Scientist: The target is Cys-tRNA(Pro)/Cys-tRNA(Cys) deacylase from Mycobacteriales: MSARTRAIAAAKSVEHAVLEYTASQDHFGEHSVAELGADPRGTLKTLVVSNTAQPREMALCCVPVAGHLSLKAAAKTLGWKKAQLAEPKKAEHATGYIVGGISPLGTLQKLPVLIDASVTPFPTIIVSAGQRGLSLELSPKDLAALAGAKFAEISTD

The starting minibinder is: MLSPRERLQRFIRYMEKYKEENDGKLTPEMEKVYKEAKQLLKSDEEAIEEFLKENPDLYFQLYYYFN

This is the structural model for those sequences.
């Protein structure tokens, strides 16, 4: 039986759980991740950023849903002068996912991945599994290893 | 449930907030979408709804970024 998503397939080598929740059809209900009973400080949103000077250069930034991505901090960590949100169509093409379901795992193109350092004390964290309504729970160490990610201080309150 | 006009206003507000945080600049895609969104504020709700259907990913990206 094949995995439901490339992200789930990537997680098969480590201890993980696949979590399902009801996704809103109108794009306004994404905050319902708390309905999983999860700590919003340990539940990550994945945003795609691009280098403003070269917008084809992109990276994935995973930050707690309780927080806010600092584009300035992400740019500094990546060695870019300035970062912006990546154009949704380009982000979807590079990752092979749709906005609202982008996972740092199993992307079509290999992109740099940053994970906010605040999550490192959690025994497990939650990320998108590549579809709205589908998440993966795994250790932050395992997520970083699988994604080739770097931990950095990229979130603000 | 927000009406199409209220969703359009929220979409515009997100782009304005992004601009405020980013040295007065929107991304090139946001610039195009913002201009069109502002022109549609006084349009009938069917036109607004068609516009929103064409731009769901940018709206969600901004929602996700701010929330």
């Amino acid at each position: 039986m094949s995995a439901r998503t490339r992200a789930i397939a990537a997680a098969k080598s480590v201890e993980h759980a696949v979590l399902e929740y009801t996704a809103s059809q109108d794009h306004f209900g994404e905050h319902s991740v708390a309905e999983l009973g999860a700590d919003p400080r340990g539940t990550l949103k994945t945003l795609v950023v691009s280098n403003t000077a070269q917008p084809r250069e992109m990276a994935l930034c995973c930050v707690p849903v309780a927080g806010h991505l600092s584009l300035k901090a992400a740019a500094k960590t990546l060695g870019w002068k300035k970062a912006q949100l990546a154009e949704p169509k380009k982000a979807e093409h590079a990752t092979g996912y749709i906005v609202g379901g982008i996972s740092p795992l199993g992307t079509l193109q290999k992109l740099p991945v940053l994970i906010d350092a605040s999550v490192t004390p959690f025994p497990t964290i939650i990320v998108s599994a590549g579809q709205r309504g589908l998440s993966l729970e795994l250790s932050p160490k395992d997520l970083a290893a699988l994604a080739g990610a770097k931990f950095a201080e990229i979130s603000t309150d | 449930m927000l009406s199409p006009r209220e969703r359009l206003q929220r979409f515009i507000r997100y782009m304005e907030k992004y601009k405020e945080e980013n040295d007065g600049k929107l991304t090139p895609e946001m610039e195009k979408v913002y201009k069109e969104a502002k022109q549609l504020l006084k349009s009938d709700e069917e036109a607004i709804e068609e516009f929103l259907k064409e731009n769901p990913d940018l709206y969600f990206q901004l929602y996700y970024y701010f929330n």

Colleague: Every structure and binding effect we discuss is computed; none is measured.

Scientist: How's binding affected by Y59R+F66L?

Colleague: Very negatively, in the prediction. In the parent, our best design so far, binder Tyr59 rests against target Phe28, and binder Phe66 against target His68. The variant removes both aromatic rings and has no reliable placement on the target. Losing that packing may be the cause, but neither swap can be blamed alone.

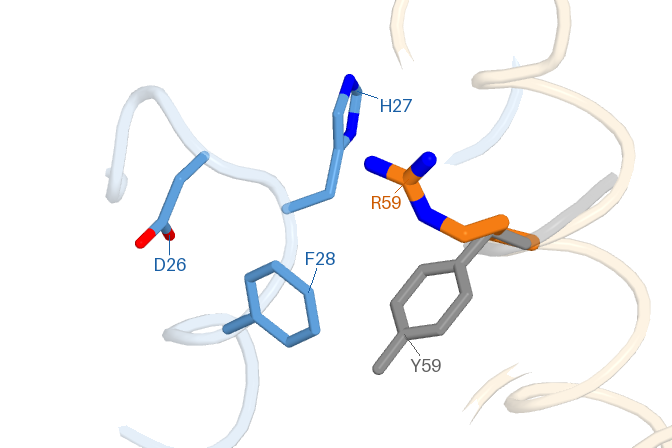
Y59R near target Asp26, His27 and Phe28, with the variant laid onto the parent's pose, the old side chain gray, the new one orange and target residues blue. In every panel, a dashed line is a polar contact in that particular model; the text counts only contacts that most of the models share.

Scientist: Claim: the E21D+F66N variant is a better binder than the parent. Agree or disagree?

Colleague: Disagree; it's predicted to bind far worse. Binder Glu21 only grazes target His68, while binder Phe66 packs against it. With the acid shortened and the ring replaced by a small amide, the binding arrangement is again uncertain, so there are no new contacts to interpret. The parent stays.

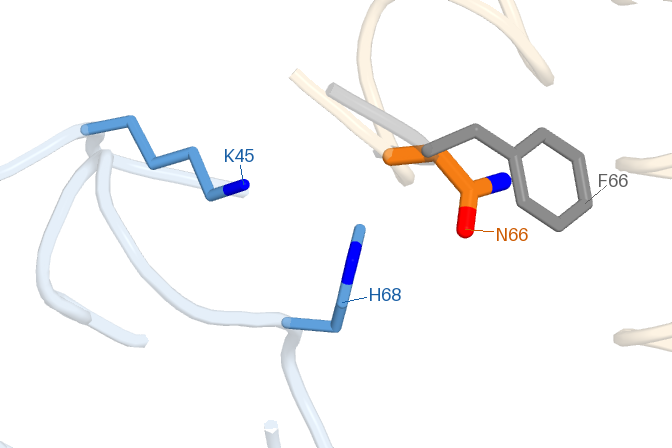
F66N with target Lys45 and His68.

Scientist: Tell me whether Y59R+Y65F affects how the binder binds the target.

Colleague: It seems to: predicted binding weakens. Binder Arg59 loses the tyrosine's contact with target Phe28 and finds no stable partner. Binder Phe65, lacking the hydroxyl, keeps target Leu47, Leu71 and Leu85 and adds Leu69, but its backbone hydrogen bond moves from target His68 to Lys45. Binder Met30 and Phe66 also lose packing. Either swap could be responsible, and neither is kept.

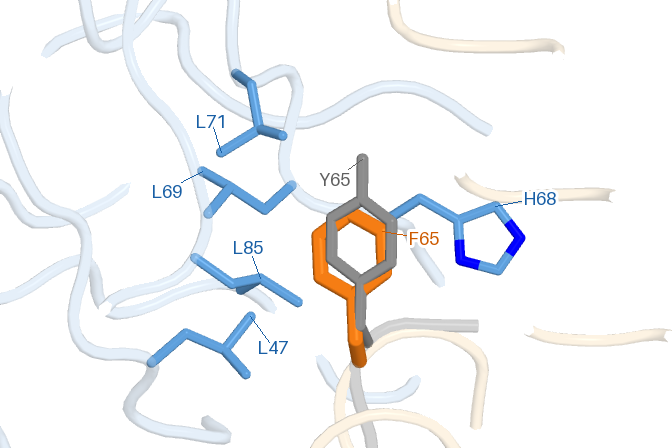
Y65F among target Leu47, His68, Leu69, Leu71 and Leu85.

Scientist: How's binding affected by R10I+D23E?

Colleague: It isn't, really, as modelled, so the parent stays. Binder position 10 has no lasting contact here as arginine or isoleucine. Binder Glu23 preserves the salt bridge that Asp23 makes with target Lys82, suggesting that this flexible lysine accommodates either length of acid.

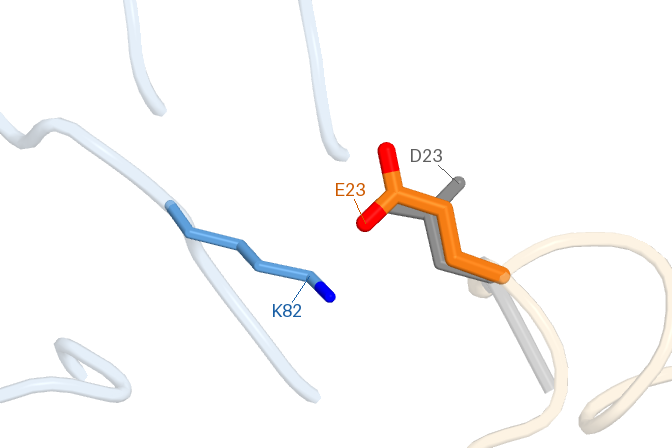
D23E beside target Lys82.

Scientist: Claim: P56D+D57S binds better than the parent. Agree or disagree?

Colleague: Agree, it's predicted to bind better, and it becomes the parent. Binder Pro56 has no consistent partner, whereas Asp56 forms a salt bridge with target Arg132. Binder Asp57 sits near the like charge of target Glu92; Ser57 instead hydrogen-bonds to that glutamate and touches target Val99. Moving the acid one place along helix 3 plausibly trades repulsion for attraction, though the two contributions aren't separable.

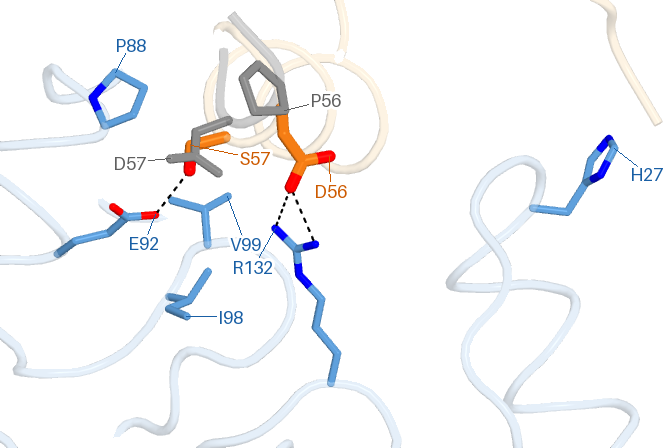
P56D+D57S with target Pro88, Glu92, Val99 and Arg132.

Scientist: Tell me whether E29K+Y65W affects binding.

Colleague: It seems to: computed binding weakens sharply. Binder Lys29 removes an acid near target Glu87 but makes no steady contact itself. Binder Trp65 keeps the tyrosine's leucine partners and adds packing and hydrogen bonds with target His68 and Leu69. Those contacts look favorable and don't explain the drop. Both swaps are discarded.

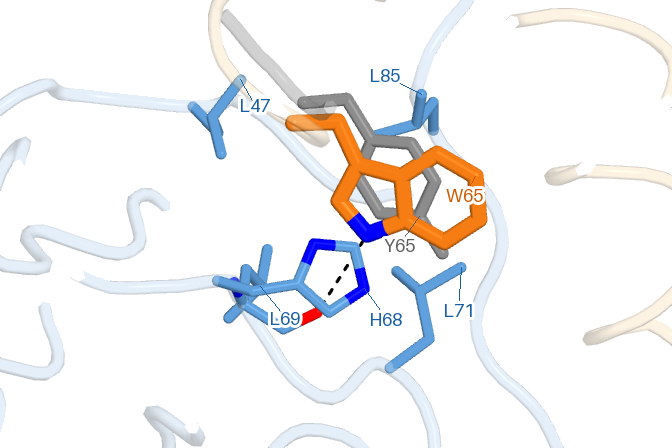
Y65W among target Leu47, His68, Leu69, Leu71 and Leu85.

Scientist: How's binding affected by R10L+E29R+S57Y?

Colleague: Negatively, by prediction, so the parent stands. Binder Arg29 turns a like-charge pairing with target Glu87 into a salt bridge. However, binder Leu10 loses the hydrogen bond Arg10 makes in this parent to target Asp26's backbone. Binder Tyr57 packs more widely than serine but gives up the hydrogen bond to target Glu92, and binder Asp56's salt bridge disappears. The polar losses may outweigh the gains.

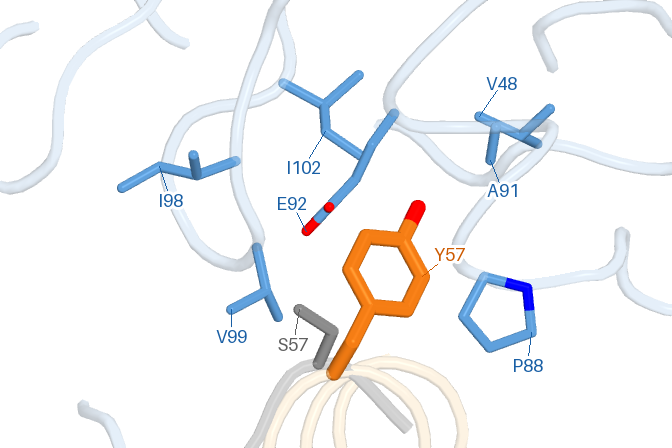
S57Y with target Pro88, Glu92, Val99 and Ile102.

Scientist: Claim: Y64Q makes a better binder than the parent. Agree or disagree?

Colleague: Agree, modelled binding improves, and the swap is carried forward. Binder Tyr64 lies against target Phe28, Lys45, Leu47 and Gly100, and hydrogen-bonds to Gly100's backbone. Gln64 retains only the bond from its own backbone to target Lys45, while binder Tyr65 gains packing with target Leu69. Perhaps the slimmer side chain lets the helix end settle better, but the contacts don't clearly explain the gain.

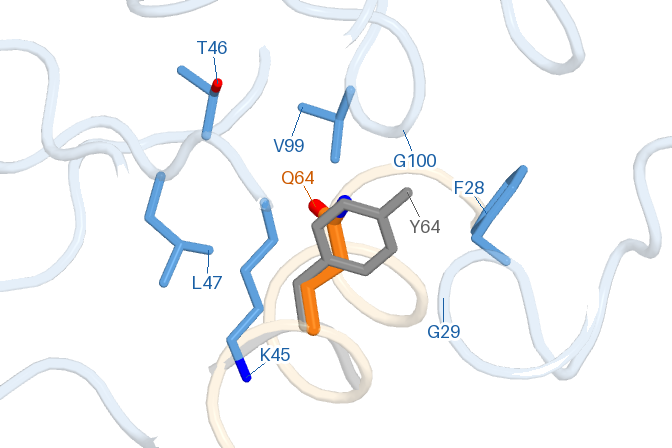
Y64Q with target Phe28, Lys45, Leu47 and Gly100.

Scientist: Tell me whether Y65R affects binding.

Colleague: It seems to: predicted binding is much weaker, so tyrosine stays. Binder Tyr65 nestles against target Leu69, Leu71 and Leu85. Arginine still reaches the latter two and hydrogen-bonds to Leu69's backbone, but it brings a charge to a hydrophobic patch, probably at a cost. Binder Tyr18 also loses its hydrogen bond, and binder Thr27 and Met30 their packing, so the disturbance spreads beyond helix 3.

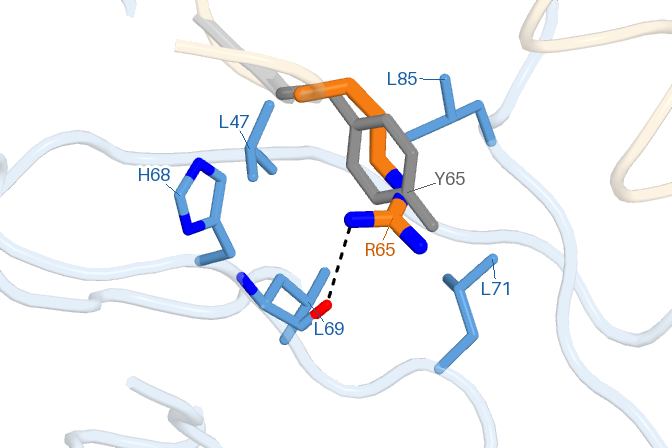
Y65R among target Leu47, His68, Leu69, Leu71 and Leu85.

Scientist: How's binding affected by K25E+E29Y+F66V?

Colleague: Positively, in the prediction, making this the new parent. In a binder loop, Lys25 has no regular partner, while Glu25 forms a salt bridge with target Lys82. On helix 2, Tyr29 replaces an acid near target Glu87 with a ring lying against both Glu87 and Pro88. Binder Val66 keeps the backbone hydrogen bond to target His68, and binder Asn67 adds another. Better charge matching may help, though no swap is isolated.

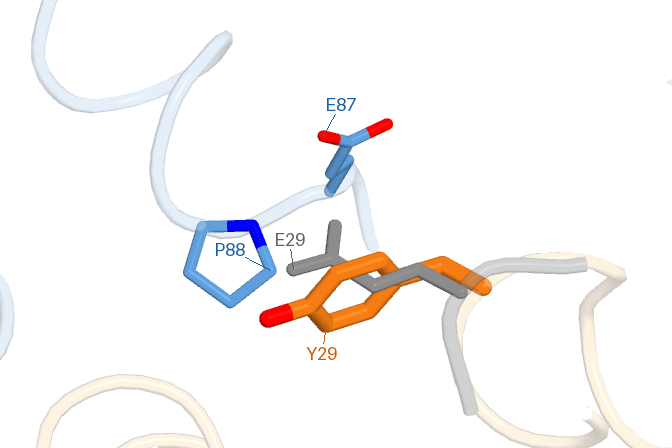
E29Y beside target Glu87 and Pro88.

Scientist: Claim: E25Q+Q61K+Y63F improves on the parent. Agree or disagree?

Colleague: Disagree; it's expected to bind far worse and is dropped. Binder Gln25 reduces the salt bridge with target Lys82 to a hydrogen bond. Binder Lys61 keeps glutamine's bond to target Ala86's backbone but places a charge beside target Leu85 and Val99. Binder residue 63, losing its hydroxyl, shifts from target Phe28 to Glu30. Any of these could contribute.

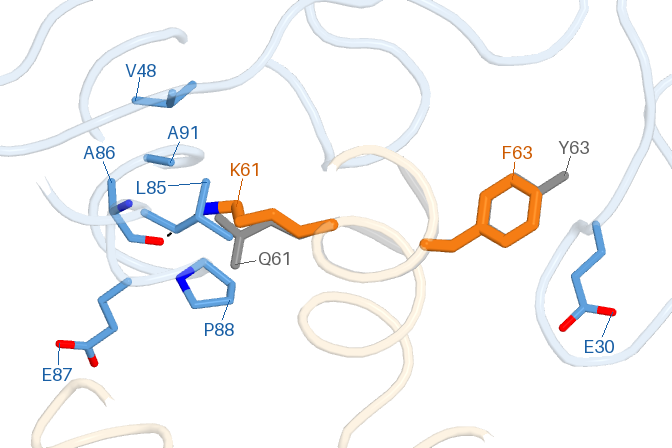
Q61K+Y63F with target Glu30, Leu85, Ala86 and Pro88.

Scientist: Tell me whether N22W affects binding.

Colleague: It seems to: modelled binding weakens, so asparagine stays. Binder Asn22, in a loop, only brushes target Leu71 and Lys82. Tryptophan leans on Lys82, and neighboring binder Asp23 loses its salt bridge to that lysine. The bulky ring apparently displaces an interaction worth more than the packing it adds.

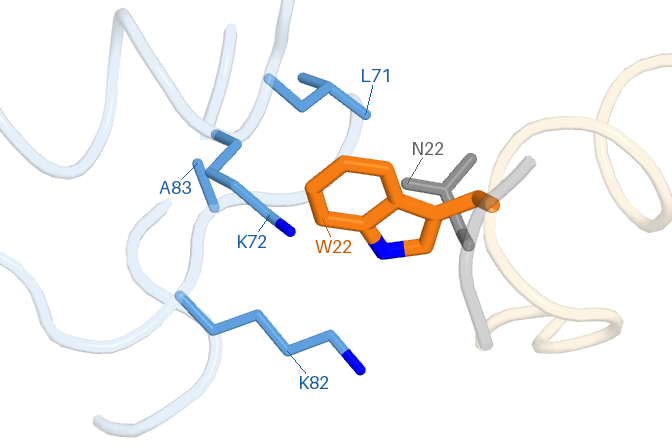
N22W with target Leu71, Lys72, Lys82 and Ala83.

Scientist: How's binding affected by Y18L+Q61V?

Colleague: Negatively, as computed, and the parent remains. Binder Tyr18, on helix 1, touches target Leu71 and Leu85 and hydrogen-bonds to Leu85's backbone; leucine keeps only the Leu85 packing. Binder Val61 adds contact with target Val99 but lacks glutamine's bond to target Ala86's backbone. Both swaps remove a polar partner for the target's main chain, which may explain the decline.

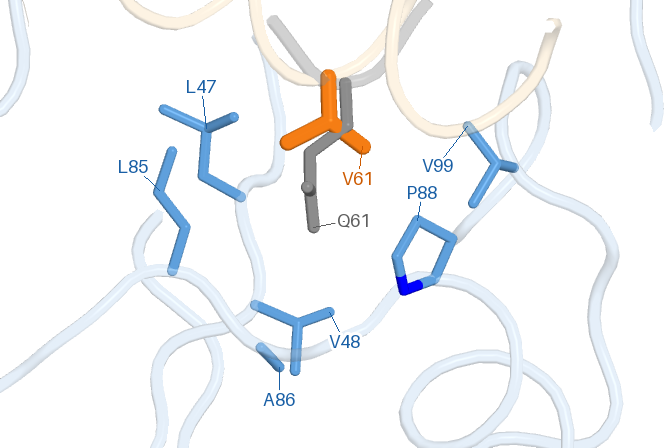
Q61V with target Leu85, Ala86, Pro88 and Val99.

Scientist: Claim: L58W+Y59I+Q61M binds better than the parent. Agree or disagree?

Colleague: Disagree; predicted binding is worse, so none is kept. Binder Trp58 retains target Pro88 and adds Leu85. Binder Met61 spreads across target Leu85, Pro88 and Val99 but loses the Ala86 hydrogen bond. Binder Ile59 hardly reaches target Phe28, where tyrosine packs, and binder Met30 leaves target Leu85. The added hydrophobic contact seemingly fails to offset these losses.

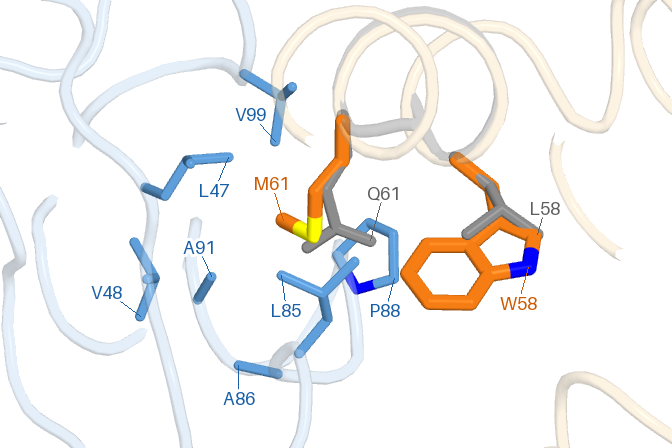
L58W+Q61M with target Leu85, Ala86, Pro88 and Val99.

Scientist: Tell me whether F60L+Q61V+Y63W affects binding.

Colleague: It doesn't appear to in the prediction, so the parent stays. Binder Leu60 keeps target Gly100 but trades Arg132 for Val99. Binder Asp56 loses its salt bridge, and Val61 again lacks glutamine's hydrogen bond. Meanwhile, binder Trp63 extends from target Phe28 to Gly29 and Glu30, and binder Tyr29 gains hydrogen bonds to the backbone of target Leu85 and Ala86. Gains and losses may cancel.

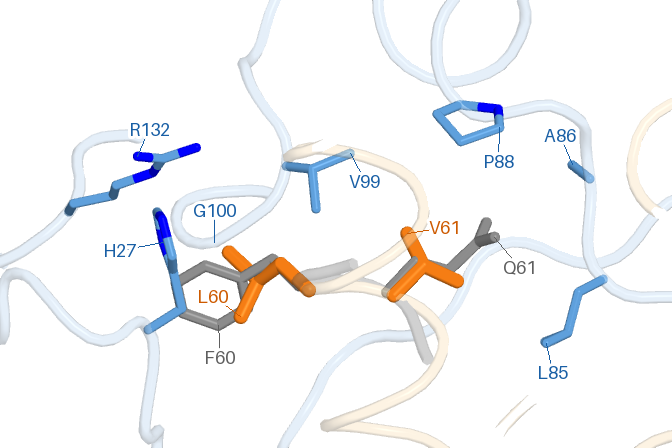
F60L+Q61V with target Leu85, Ala86, Val99, Gly100 and Arg132.

Scientist: How's binding affected by S3T+F60V?

Colleague: Hardly at all, as modelled, and neither swap is adopted. Binder position 3 makes no persistent contact either way. Binder Val60 exchanges phenylalanine's partners, target Gly100 and Arg132, for target Phe28 and Val99, while binder Arg7 gains a salt bridge with target Asp26. Together with the leucine variant, this suggests position 60 tolerates smaller hydrophobic residues.

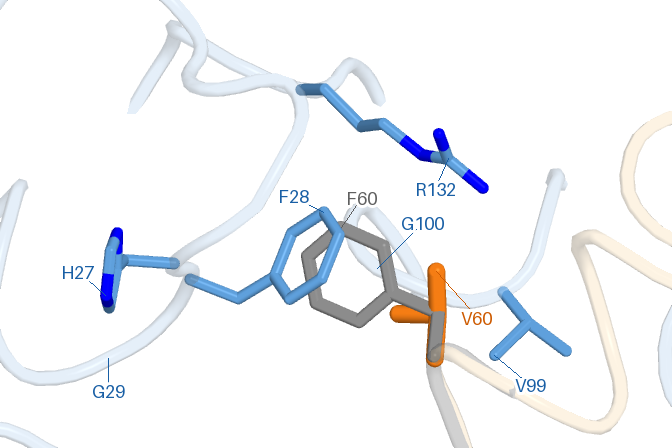
F60V with target Phe28, Val99, Gly100 and Arg132.

Scientist: Which design comes out best overall?

Colleague: The one carrying P56D+D57S, Y64Q and K25E+E29Y+F66V. It has a confidently modelled interface and is predicted to bind far better than the start. Its sequence is: MLSPRERLQRFIRYMEKYKEENDGELTPYMEKVYKEAKQLLKSDEEAIEEFLKENDSLYFQLYQYVN

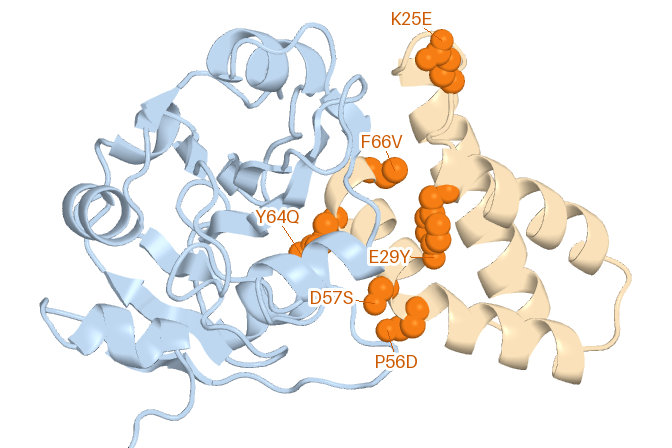
The whole final complex, with the target pale blue, the binder pale orange and side chains that differ from the start as orange spheres.

Scientist: What does this target want from a binder?

Colleague: The predictions favor uncharged packing on target Leu71 and Leu85, supplied by binder Tyr18 and Tyr65 with help from Met30, and aromatic rings at binder 59 and 63 against target Phe28. Binder Tyr18 and Gln61 hydrogen-bond to the target's backbone, although Val61 is tolerated in one combination. The backbone of binder 64, 66 and 67 holds target Lys45 and His68, with glutamine preferred over tyrosine at 64.

Around that core, they favor matched charges: acids at binder 23 and 25 for target Lys82, an acid at binder 56 for target Arg132, and neutral binder Tyr29 and Ser57 beside target Glu87 and Glu92, respectively. Most of this rests on combined swaps, so individual preferences remain inferences.

The clearest things to avoid are arginine at binder 65 and tryptophan at 22. Variants with other replacements for binder Tyr65, or lacking Tyr18 or Tyr59, also fare worse, though always alongside other swaps. Extra packing alone is a poor guide to predicted binding, especially when it costs a salt bridge or hydrogen bond.